# Shaping a minibinder against a spike base protein

The target was a spike base protein of the RCAP_Rcc01079 family from Alphaproteobacteria, possibly a single domain of it: MSVPNKFENYSAGKTDGISKAVEVTPDDDTDLPFVTTGLYLGTSGDIYVDFLGGGQNVPLKGVAAGMWHPLIITRVYATGTTAGDIVAGTA

The starting binder was a helical protein of 94 residues: MSDDDADADTDQTIKAIILNYLNLVRKYRRMLDSGGSSGGADPEEEELIRLVLVRDRDYWIAYARDILSESSDPEVRAIAEELLEILEEIKRRS

Co-folded model of the target and the binder:
């Protein structure tokens, strides 16, 4: 199901608030090098994450590729993650 | 058959995302209410939260409204309603 998205410009070509980004290798034991303010997937799928100030190892299912998601996370787990070409960005 | 599972997974994913954002917004509101001091909080985390809320506020207001127009899950709706209320309050104060 596609949700109407007034923010296609935000997702499709803008990285407002992103000042640096790194490719992510999902890892069960290692935090990302920074707290993200956005996460990009090249291949859609599931990701398991730790949220800043929130839950740990939280499944996010069926996350779309080709856009920046405004996720504020500290880790992407290898176990369970099926999405690929993941890029972490931060302010 | 799998349509029911996909709907549940989608609802849980949306709930996780908006609940996390709601928790950050609640923290920011407490910072505003205390005059910009959160006592004992990490200043770098505090600045990150402030930056995200200022830059993404209108996006999250729209997202919460879309959830309320589309979701029938009462827990998801309750989270979206509180998120919208707090974000609009913060917008009025800024």
């Amino acid at each position: 199901m596609s949700v109407p998205n007034k923010f296609e410009n935000y997702s499709a070509g803008k990285t407002d608030g992103i000042s640096k980004a790194v490719e992510v290798t999902p890892d069960d034991d290692t935090d990302l090098p920074f707290v993200t303010t956005g996460l990009y997937l090249g291949t859609s799928g599931d990701i398991y994450v730790d949220f800043l100030g929130g839950g740990q190892n939280v499944p996010l299912k069926g996350v779309a590729a080709g856009m920046w998601h405004p996720l504020i996370i500290t880790r992407v787990y290898a176990t369970g993650t099926t999405a690929g070409d993941i890029v972490a960005g931060t302010a | 058959m799998s349509d029911d599972d996909a709907d549940a997974d989608t609802d849980q994913t949306i709930k996780a995302i908006i609940l996390n954002y709601l928790n950050l917004v609640r923290k920011y509101r407490r910072m505003l209410d205390s005059g910009g001091s959160s006592g004992g909080a990490d200043p770098e985390e505090e600045e990150l939260i402030r930056l995200v809320l200022v830059r993404d506020r209108d996006y999250w207001i729209a997202y919460a409204r879309d959830i309320l127009s589309e979701s029938s899950d009462p827990e998801v709706r309750a989270i979206a309603e509180e998120l919208l209320e707090i974000l609009e309050e913060i917008k009025r104060r800024s």

The site was a largely hydrophobic patch of target strands and loops. The binder's first helix lay along the target's Phe51, Leu60, Lys61, Leu71 and Ile72. Its second helix also reached target Ile72, along with Phe7, Val35, Thr37, Leu52, Pro70 and Ala91.

Every structure and change in binding described here was computed, and none was measured. A script chose the replacements, always in the binder, and each design was built on the running best and compared with it.

## The first helix and target Phe51

The first design combined Asp9→Tyr and Asn20→Glu, and predicted binding stayed about the same. Binder Asp9 had rested on target Lys61, whereas the tyrosine reached target Phe7 and Val63 and hydrogen-bonded to His69. Glu20 kept the asparagine's contact with target Phe51 and added a hydrogen bond to the backbone of Gly55. But the binder shifted, and its Tyr21 and Tyr59 left target Ile72 and Pro70, so gains and losses may have cancelled.

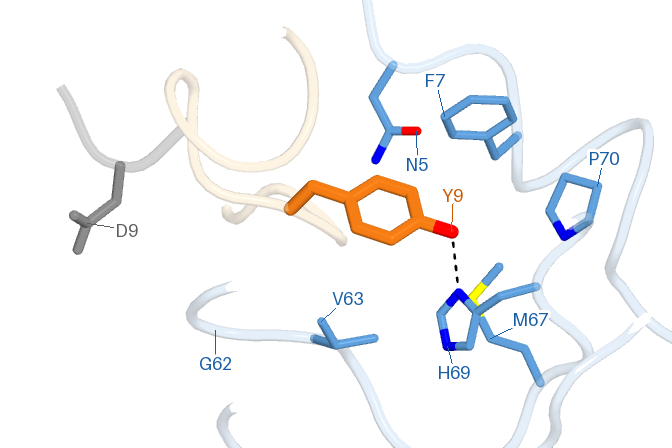
Asp9→Tyr near target Phe7, Val63 and His69, with the old binder laid onto the new pose, the old side chain gray, the new one orange and target residues blue. Throughout, dashed lines are the polar contacts of just the one model drawn; a bond that most other predictions lack is treated as absent in the text.

With Ala16→Leu and Asn20→Leu, predicted binding was much weaker. Binder Ala16 had only grazed target Phe51, Val58 and Leu60, while Asn20 lay against Phe51. The new design could not be placed reliably on the target. Two leucines may have crowded this spot, or position 20 may have needed a polar group.

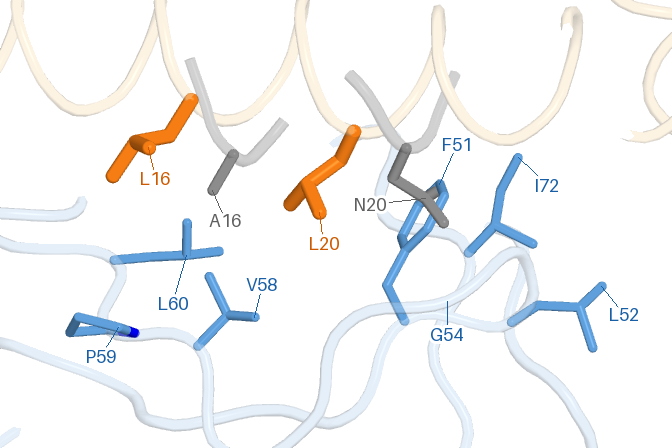
Ala16→Leu and Asn20→Leu near target Phe51, Val58 and Leu60.

## Along both helices

Tyr63→Trp made little difference to predicted binding. The tyrosine had brushed target Phe7, and the larger ring settled on target Tyr10. Binder Asp11 gained a salt bridge to target Lys6, but binder Tyr59 lost target Pro70, which suggested an even trade.

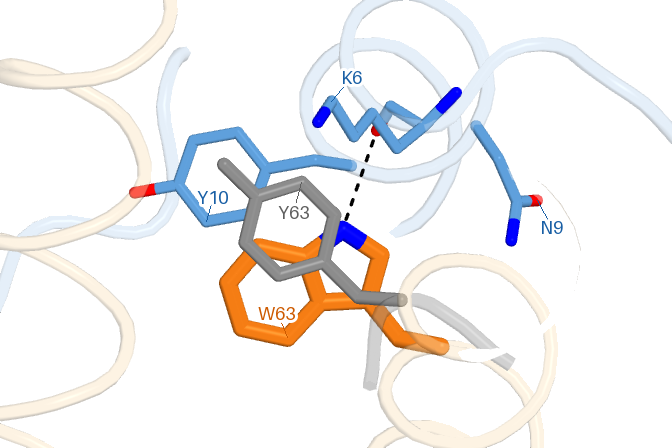
Tyr63→Trp beside target Lys6, Asn9 and Tyr10.

Thr13→Ser with Tyr21→Ile also left predicted binding essentially unchanged. Serine preserved the threonine's contact with target Leu60 and its hydrogen bond to the backbone of Lys61. Ile21 hardly reached target Ile72, where the tyrosine had rested, but the pose shifted and binder Trp60 met that residue, perhaps compensating.

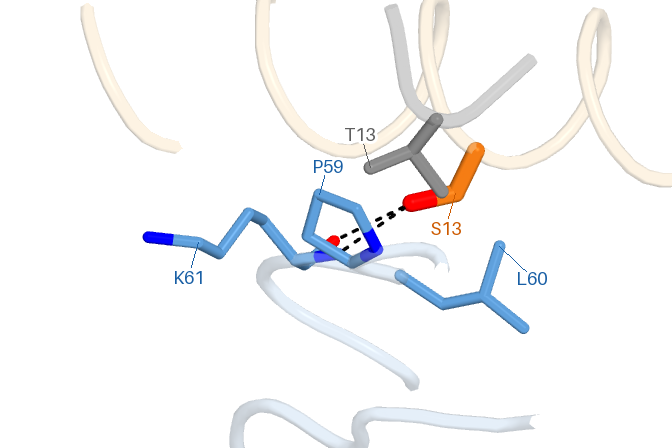
Thr13→Ser beside target Pro59, Leu60 and Lys61.

Predicted binding weakened with Asp9→Gln and Tyr59→Asn. Position 9 lost its negative charge and moved from target Lys61 to Gly62. Binder Tyr59 had covered target Phe7 and Pro70, while the small, polar asparagine made no lasting contact. Losing that ring was a plausible cause, although the two replacements were not separated.

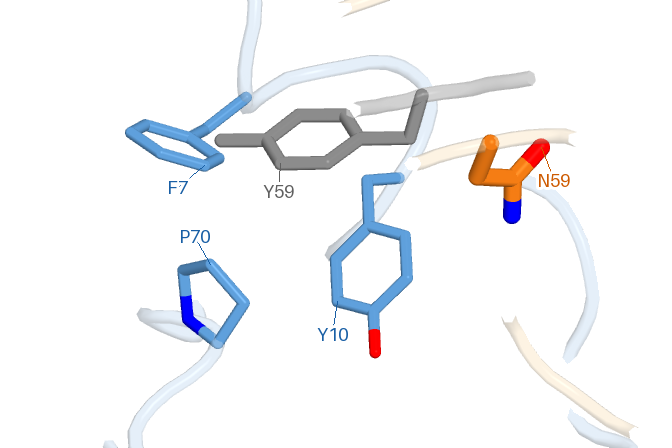
Tyr59→Asn near target Phe7, Tyr10 and Pro70.

Val52→Ile and Glu81→Arg together gave stronger predicted binding. Binder position 52 stayed on target Ile72, where an extra carbon may have filled the hydrophobic space better. Position 81, on the third helix, had no steady contact before or after, though its charge reversal could have acted indirectly. Binder Thr10 and Asp11 also engaged target Lys6. This design became the running best, and both replacements were carried forward.

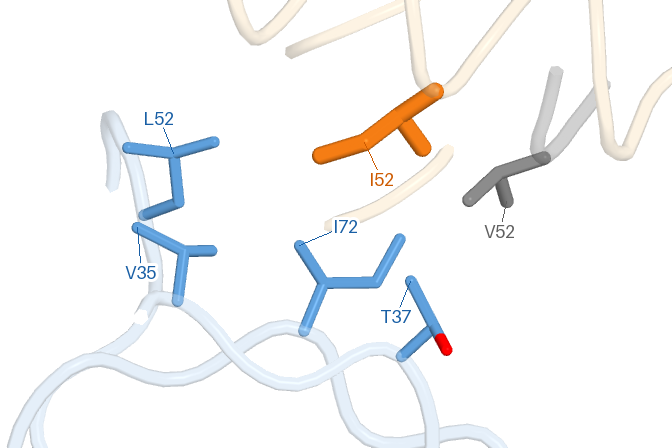
Val52→Ile among target Val35, Thr37, Leu52 and Ile72.

## Around target Phe7 and Tyr10

After Asp66→Ser, predicted binding held level. The aspartate had skimmed target Asn9 and Tyr10, and the serine sat more firmly against Tyr10. This peripheral contact apparently counted for little.

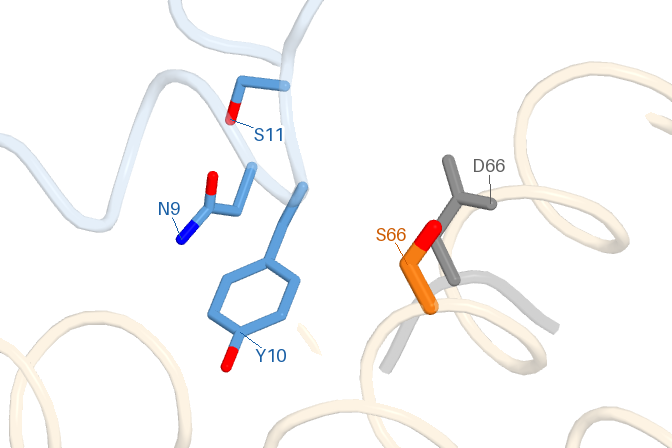
Asp66→Ser beside target Asn9, Tyr10 and Ser11.

Thr13→Ile brought no clear change in predicted binding. The threonine had touched target Phe7 and Leu60 and hydrogen-bonded to the backbone of Lys61. Isoleucine, lacking a hydroxyl, lay on target Val63 instead. Binder Ile17 gained target Pro70, while binder Thr10 and Asp11 let go of target Lys6. New hydrophobic contact seemed to offset what was lost.

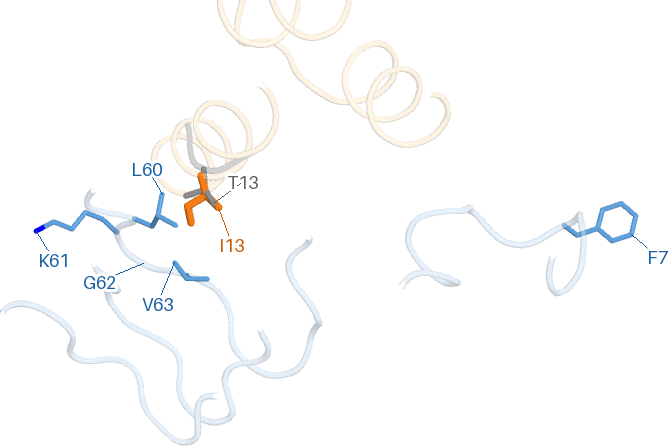
Thr13→Ile near target Phe7, Leu60, Lys61 and Val63.

## The target's Gly53 loop and Ile72

The design with Leu24→Tyr and Tyr63→Leu was predicted to bind more weakly. Binder Tyr24 kept the leucine's contacts with target Leu52 and Ile72 and even added a hydrogen bond to the Leu52 backbone. However, Leu63 lost the tyrosine's contact with target Tyr10, and the binder shifted, releasing target Lys6. Either added bulk at 24 or the missing ring at 63 could have been responsible.

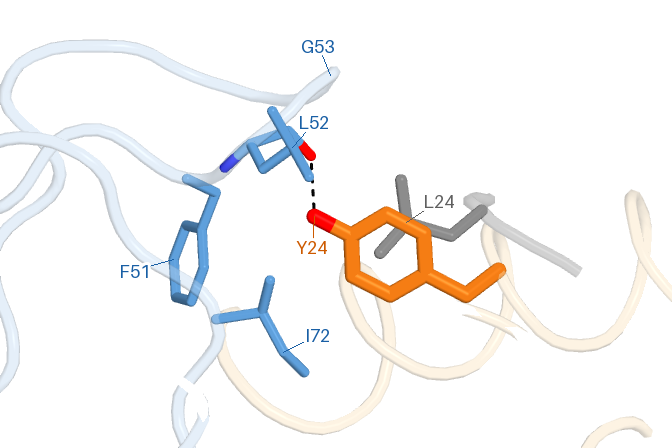
Leu24→Tyr beside target Leu52, Gly53 and Ile72.

Leu24→Ile, made alone, strengthened predicted binding. Isoleucine retained target Leu52 and Ile72 and also lay against Gly53. Nearby, binder Asn20 gained hydrogen bonds to the backbones of target Gly53 and Ile72, and binder Ile17 reached target Pro70. Leucine and isoleucine are the same size, so the benefit probably came from shape, with branching nearer the backbone letting the helix sit more snugly. This became the running best.

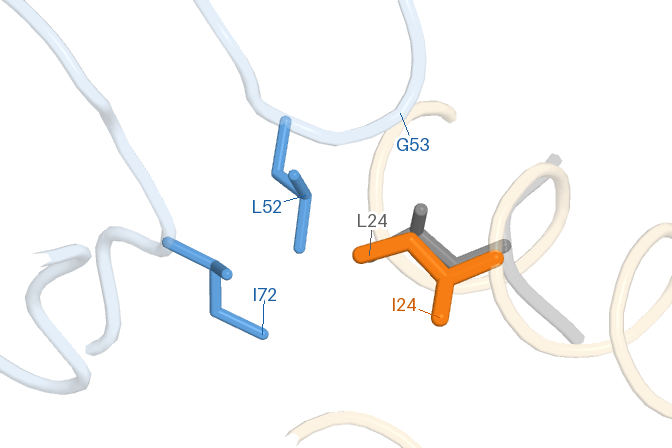
Leu24→Ile against target Leu52, Gly53 and Ile72.

Next came Met1→Ser, Asn20→Asp, Asp56→Thr and Ser71→Val, and predicted binding grew stronger. Binder Asp20 kept target Phe51 and the hydrogen bond to Gly53, but not the one to Ile72. Position 56 exchanged a salt bridge with target Lys14 for contact with target Thr37. Position 1 made no lasting contact in either form, and position 71 lost a faint touch on target Tyr10.

The binder also shifted away from target Lys6, while its Asn23 and Arg55 gained hydrogen bonds to the backbones of target Gly53 and Ala91. No single replacement could be credited, and all four passed into the new running best.

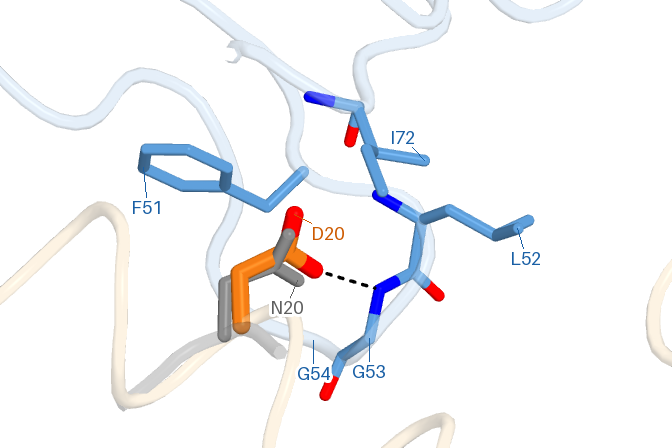
Asn20→Asp near target Phe51, Gly53 and Ile72.

## The core of the interface and its surroundings

Asp7→Glu and Leu51→Arg left predicted binding where it was. Neither binder position held a steady contact in the running best or after replacement, which probably explained why even a new charge was tolerated.

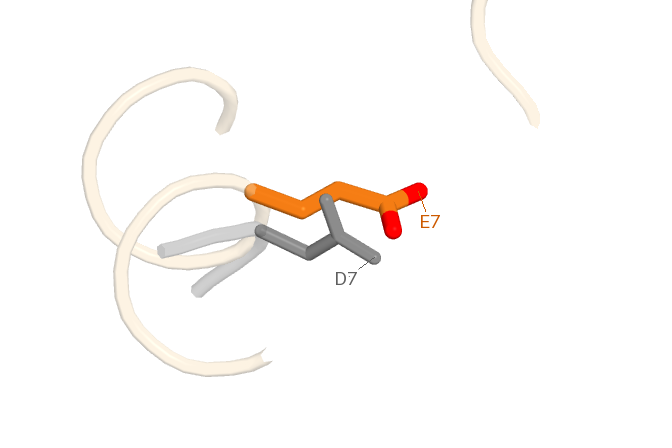
Asp7→Glu, with no target residue near enough to be drawn.

Tyr21→Asp sharply weakened predicted binding. The tyrosine had lain on target Ile72, which the short aspartate scarcely reached. The pose shifted, binder Ile17 and Trp60 lost target Pro70, and binder Arg55 lost its bond to target Ala91. Since isoleucine had been tolerated here in an earlier pairing, the likely problem was a charge beside a hydrophobic patch, more than the loss of the ring itself.

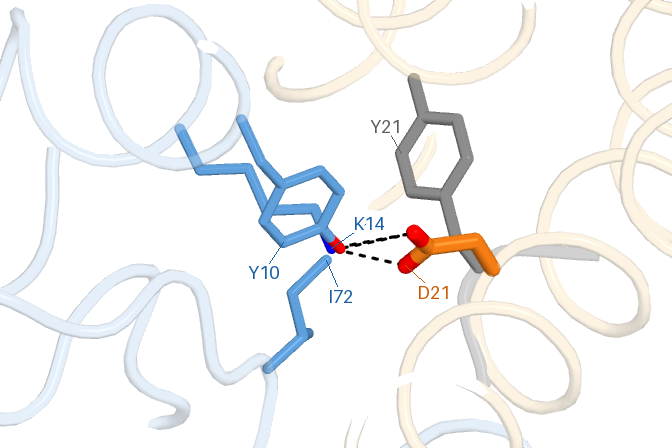
Tyr21→Asp near target Tyr10, Lys14 and Ile72, with the old binder laid onto the new pose.

A design carrying Ala16→Pro, Ile17→Val, Asp20→Glu and Ile52→Phe had far weaker predicted binding, and no dependable pose emerged. All four positions had been in contact: 16 and 20 with target Phe51, 17 with target Pro70 and Leu71, and 52 with target Val35 and Ile72. Proline tends to disrupt a helix and phenylalanine may have been too bulky, but the blame could not be divided.

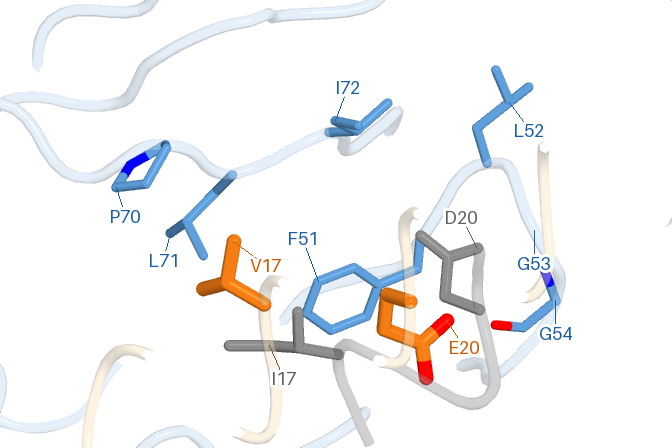
Asp20→Glu and Ile17→Val near target Phe51, Gly53, Pro70 and Leu71.

With Glu70→Thr, predicted binding was much as before. The pose moved, but neither side chain made steady contact with the target.

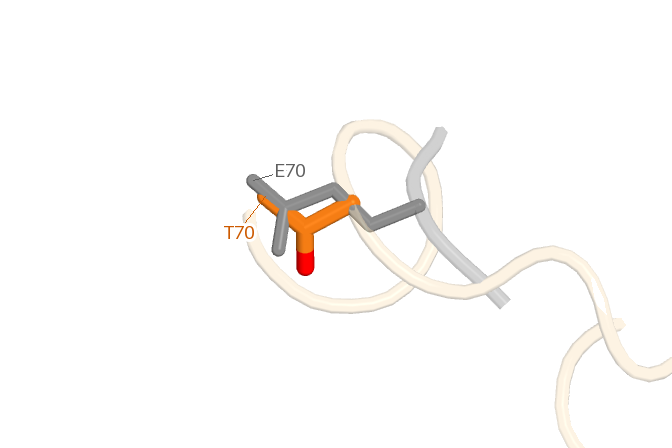
Glu70→Thr, with no target residue within drawing range.

## The first helix at target Phe51 and Leu71

Asp20→Ile made predicted binding much weaker. The aspartate had both leaned on target Phe51 and hydrogen-bonded to the Gly53 backbone, and the isoleucine design found no reliable pose. An isoleucine side chain cannot make that bond. Together with the earlier leucine design, this suggested that position 20 needed polarity despite its aromatic neighbor.

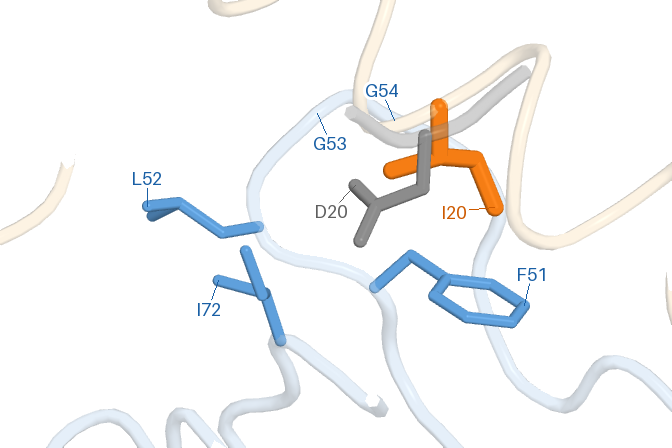
Asp20→Ile near target Phe51 and Gly53, with the variant laid onto the earlier design's pose.

Predicted binding also fell steeply with Asp20→Asn and Ser34→Gly. Binder Asn20 still touched target Phe51 but lacked the bond to Gly53. As the pose shifted, binder Ile24, Arg55 and Tyr63 lost target Gly53, Ala91 and Pro70, respectively. Asparagine had served in earlier designs, so the preference for aspartate may have depended on the newer pose. Alternatively, glycine at 34, though clear of the target, may have loosened the first helix.

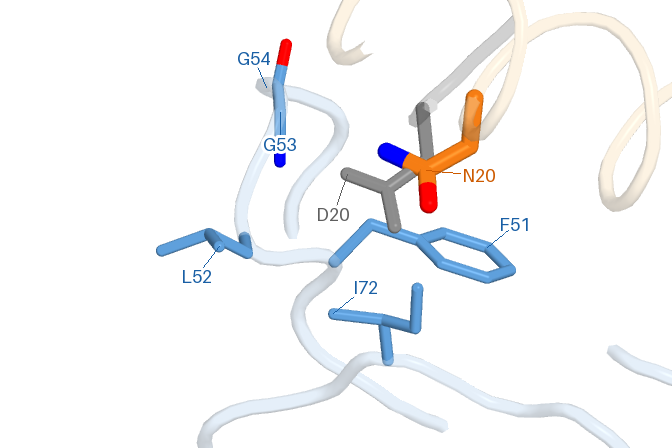
Asp20→Asn beside target Phe51, Gly53 and Ile72.

Ile17→Val with Tyr21→Phe produced a large drop in predicted binding. Binder Phe21 stayed on target Ile72, but Val17 lost target Pro70 and only grazed Phe51 and Leu71. Binder Asn23 also lost its bond to target Gly53, although binder Thr13 regained one to target Lys61. The shorter valine may have left a gap, but a role for the missing tyrosine hydroxyl could not be excluded.

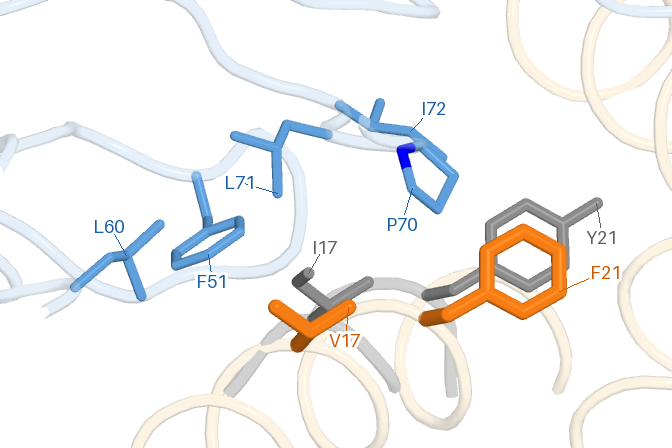
Ile17→Val and Tyr21→Phe near target Pro70, Leu71 and Ile72.

Ile18→Leu had no appreciable effect on predicted binding. Although the pose shifted, binder position 18, unlike its neighbor 17, had no steady contact with either side chain.

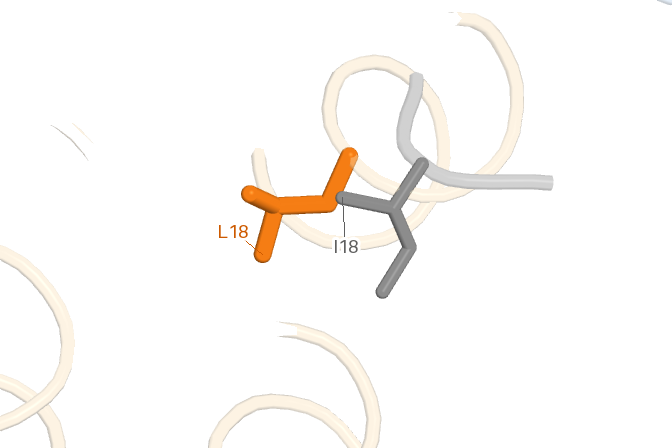
Ile18→Leu, with no target residue close enough to show.

## What the target asked of a binder

The overall best design carried Met1→Ser, Asn20→Asp, Leu24→Ile, Val52→Ile, Asp56→Thr, Ser71→Val and Glu81→Arg. Its interface was modelled with confidence, and its predicted binding was much stronger than that of the starting design.

Its sequence was: SSDDDADADTDQTIKAIILDYLNIVRKYRRMLDSGGSSGGADPEEEELIRLILVRTRDYWIAYARDILSEVSDPEVRAIARELLEILEEIKRRS

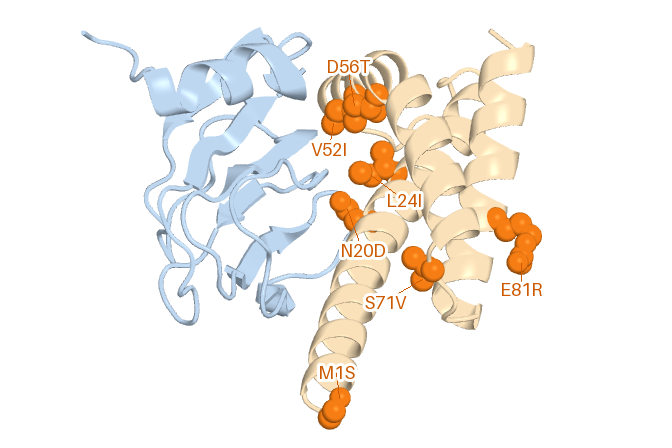
The whole final complex, with the target pale blue, the binder pale orange and side chains that differ from the start as orange spheres.

The predictions favored a closely fitted hydrophobic core, with binder Ile17 on target Pro70 and Leu71, and binder Tyr21, Ile24 and Ile52 around target Ile72. Isoleucine at 24 was the one gain traced to a single replacement. On the second helix, the aromatic Tyr59, Trp60 and Tyr63 gathered on target Pro70, while Leu48 and Thr56 met target Val35 and Thr37.

Beside that core, the predictions favored polar side chains that could bond to exposed target backbone: binder Asp20 and Asn23 at Gly53, and binder Arg55 at Ala91. Binder position 13 and outlying positions such as 7, 18, 51, 66 and 70 tolerated the changes tried.

The clearest things to avoid, by these predictions, were a hydrophobic side chain at binder position 20 and a negative charge at 21. Enlarging Ala16, shortening Ile17, putting an aromatic ring at 24 or 52, and removing one from 59 or 63 also accompanied weaker predicted binding, though only in combination with other replacements.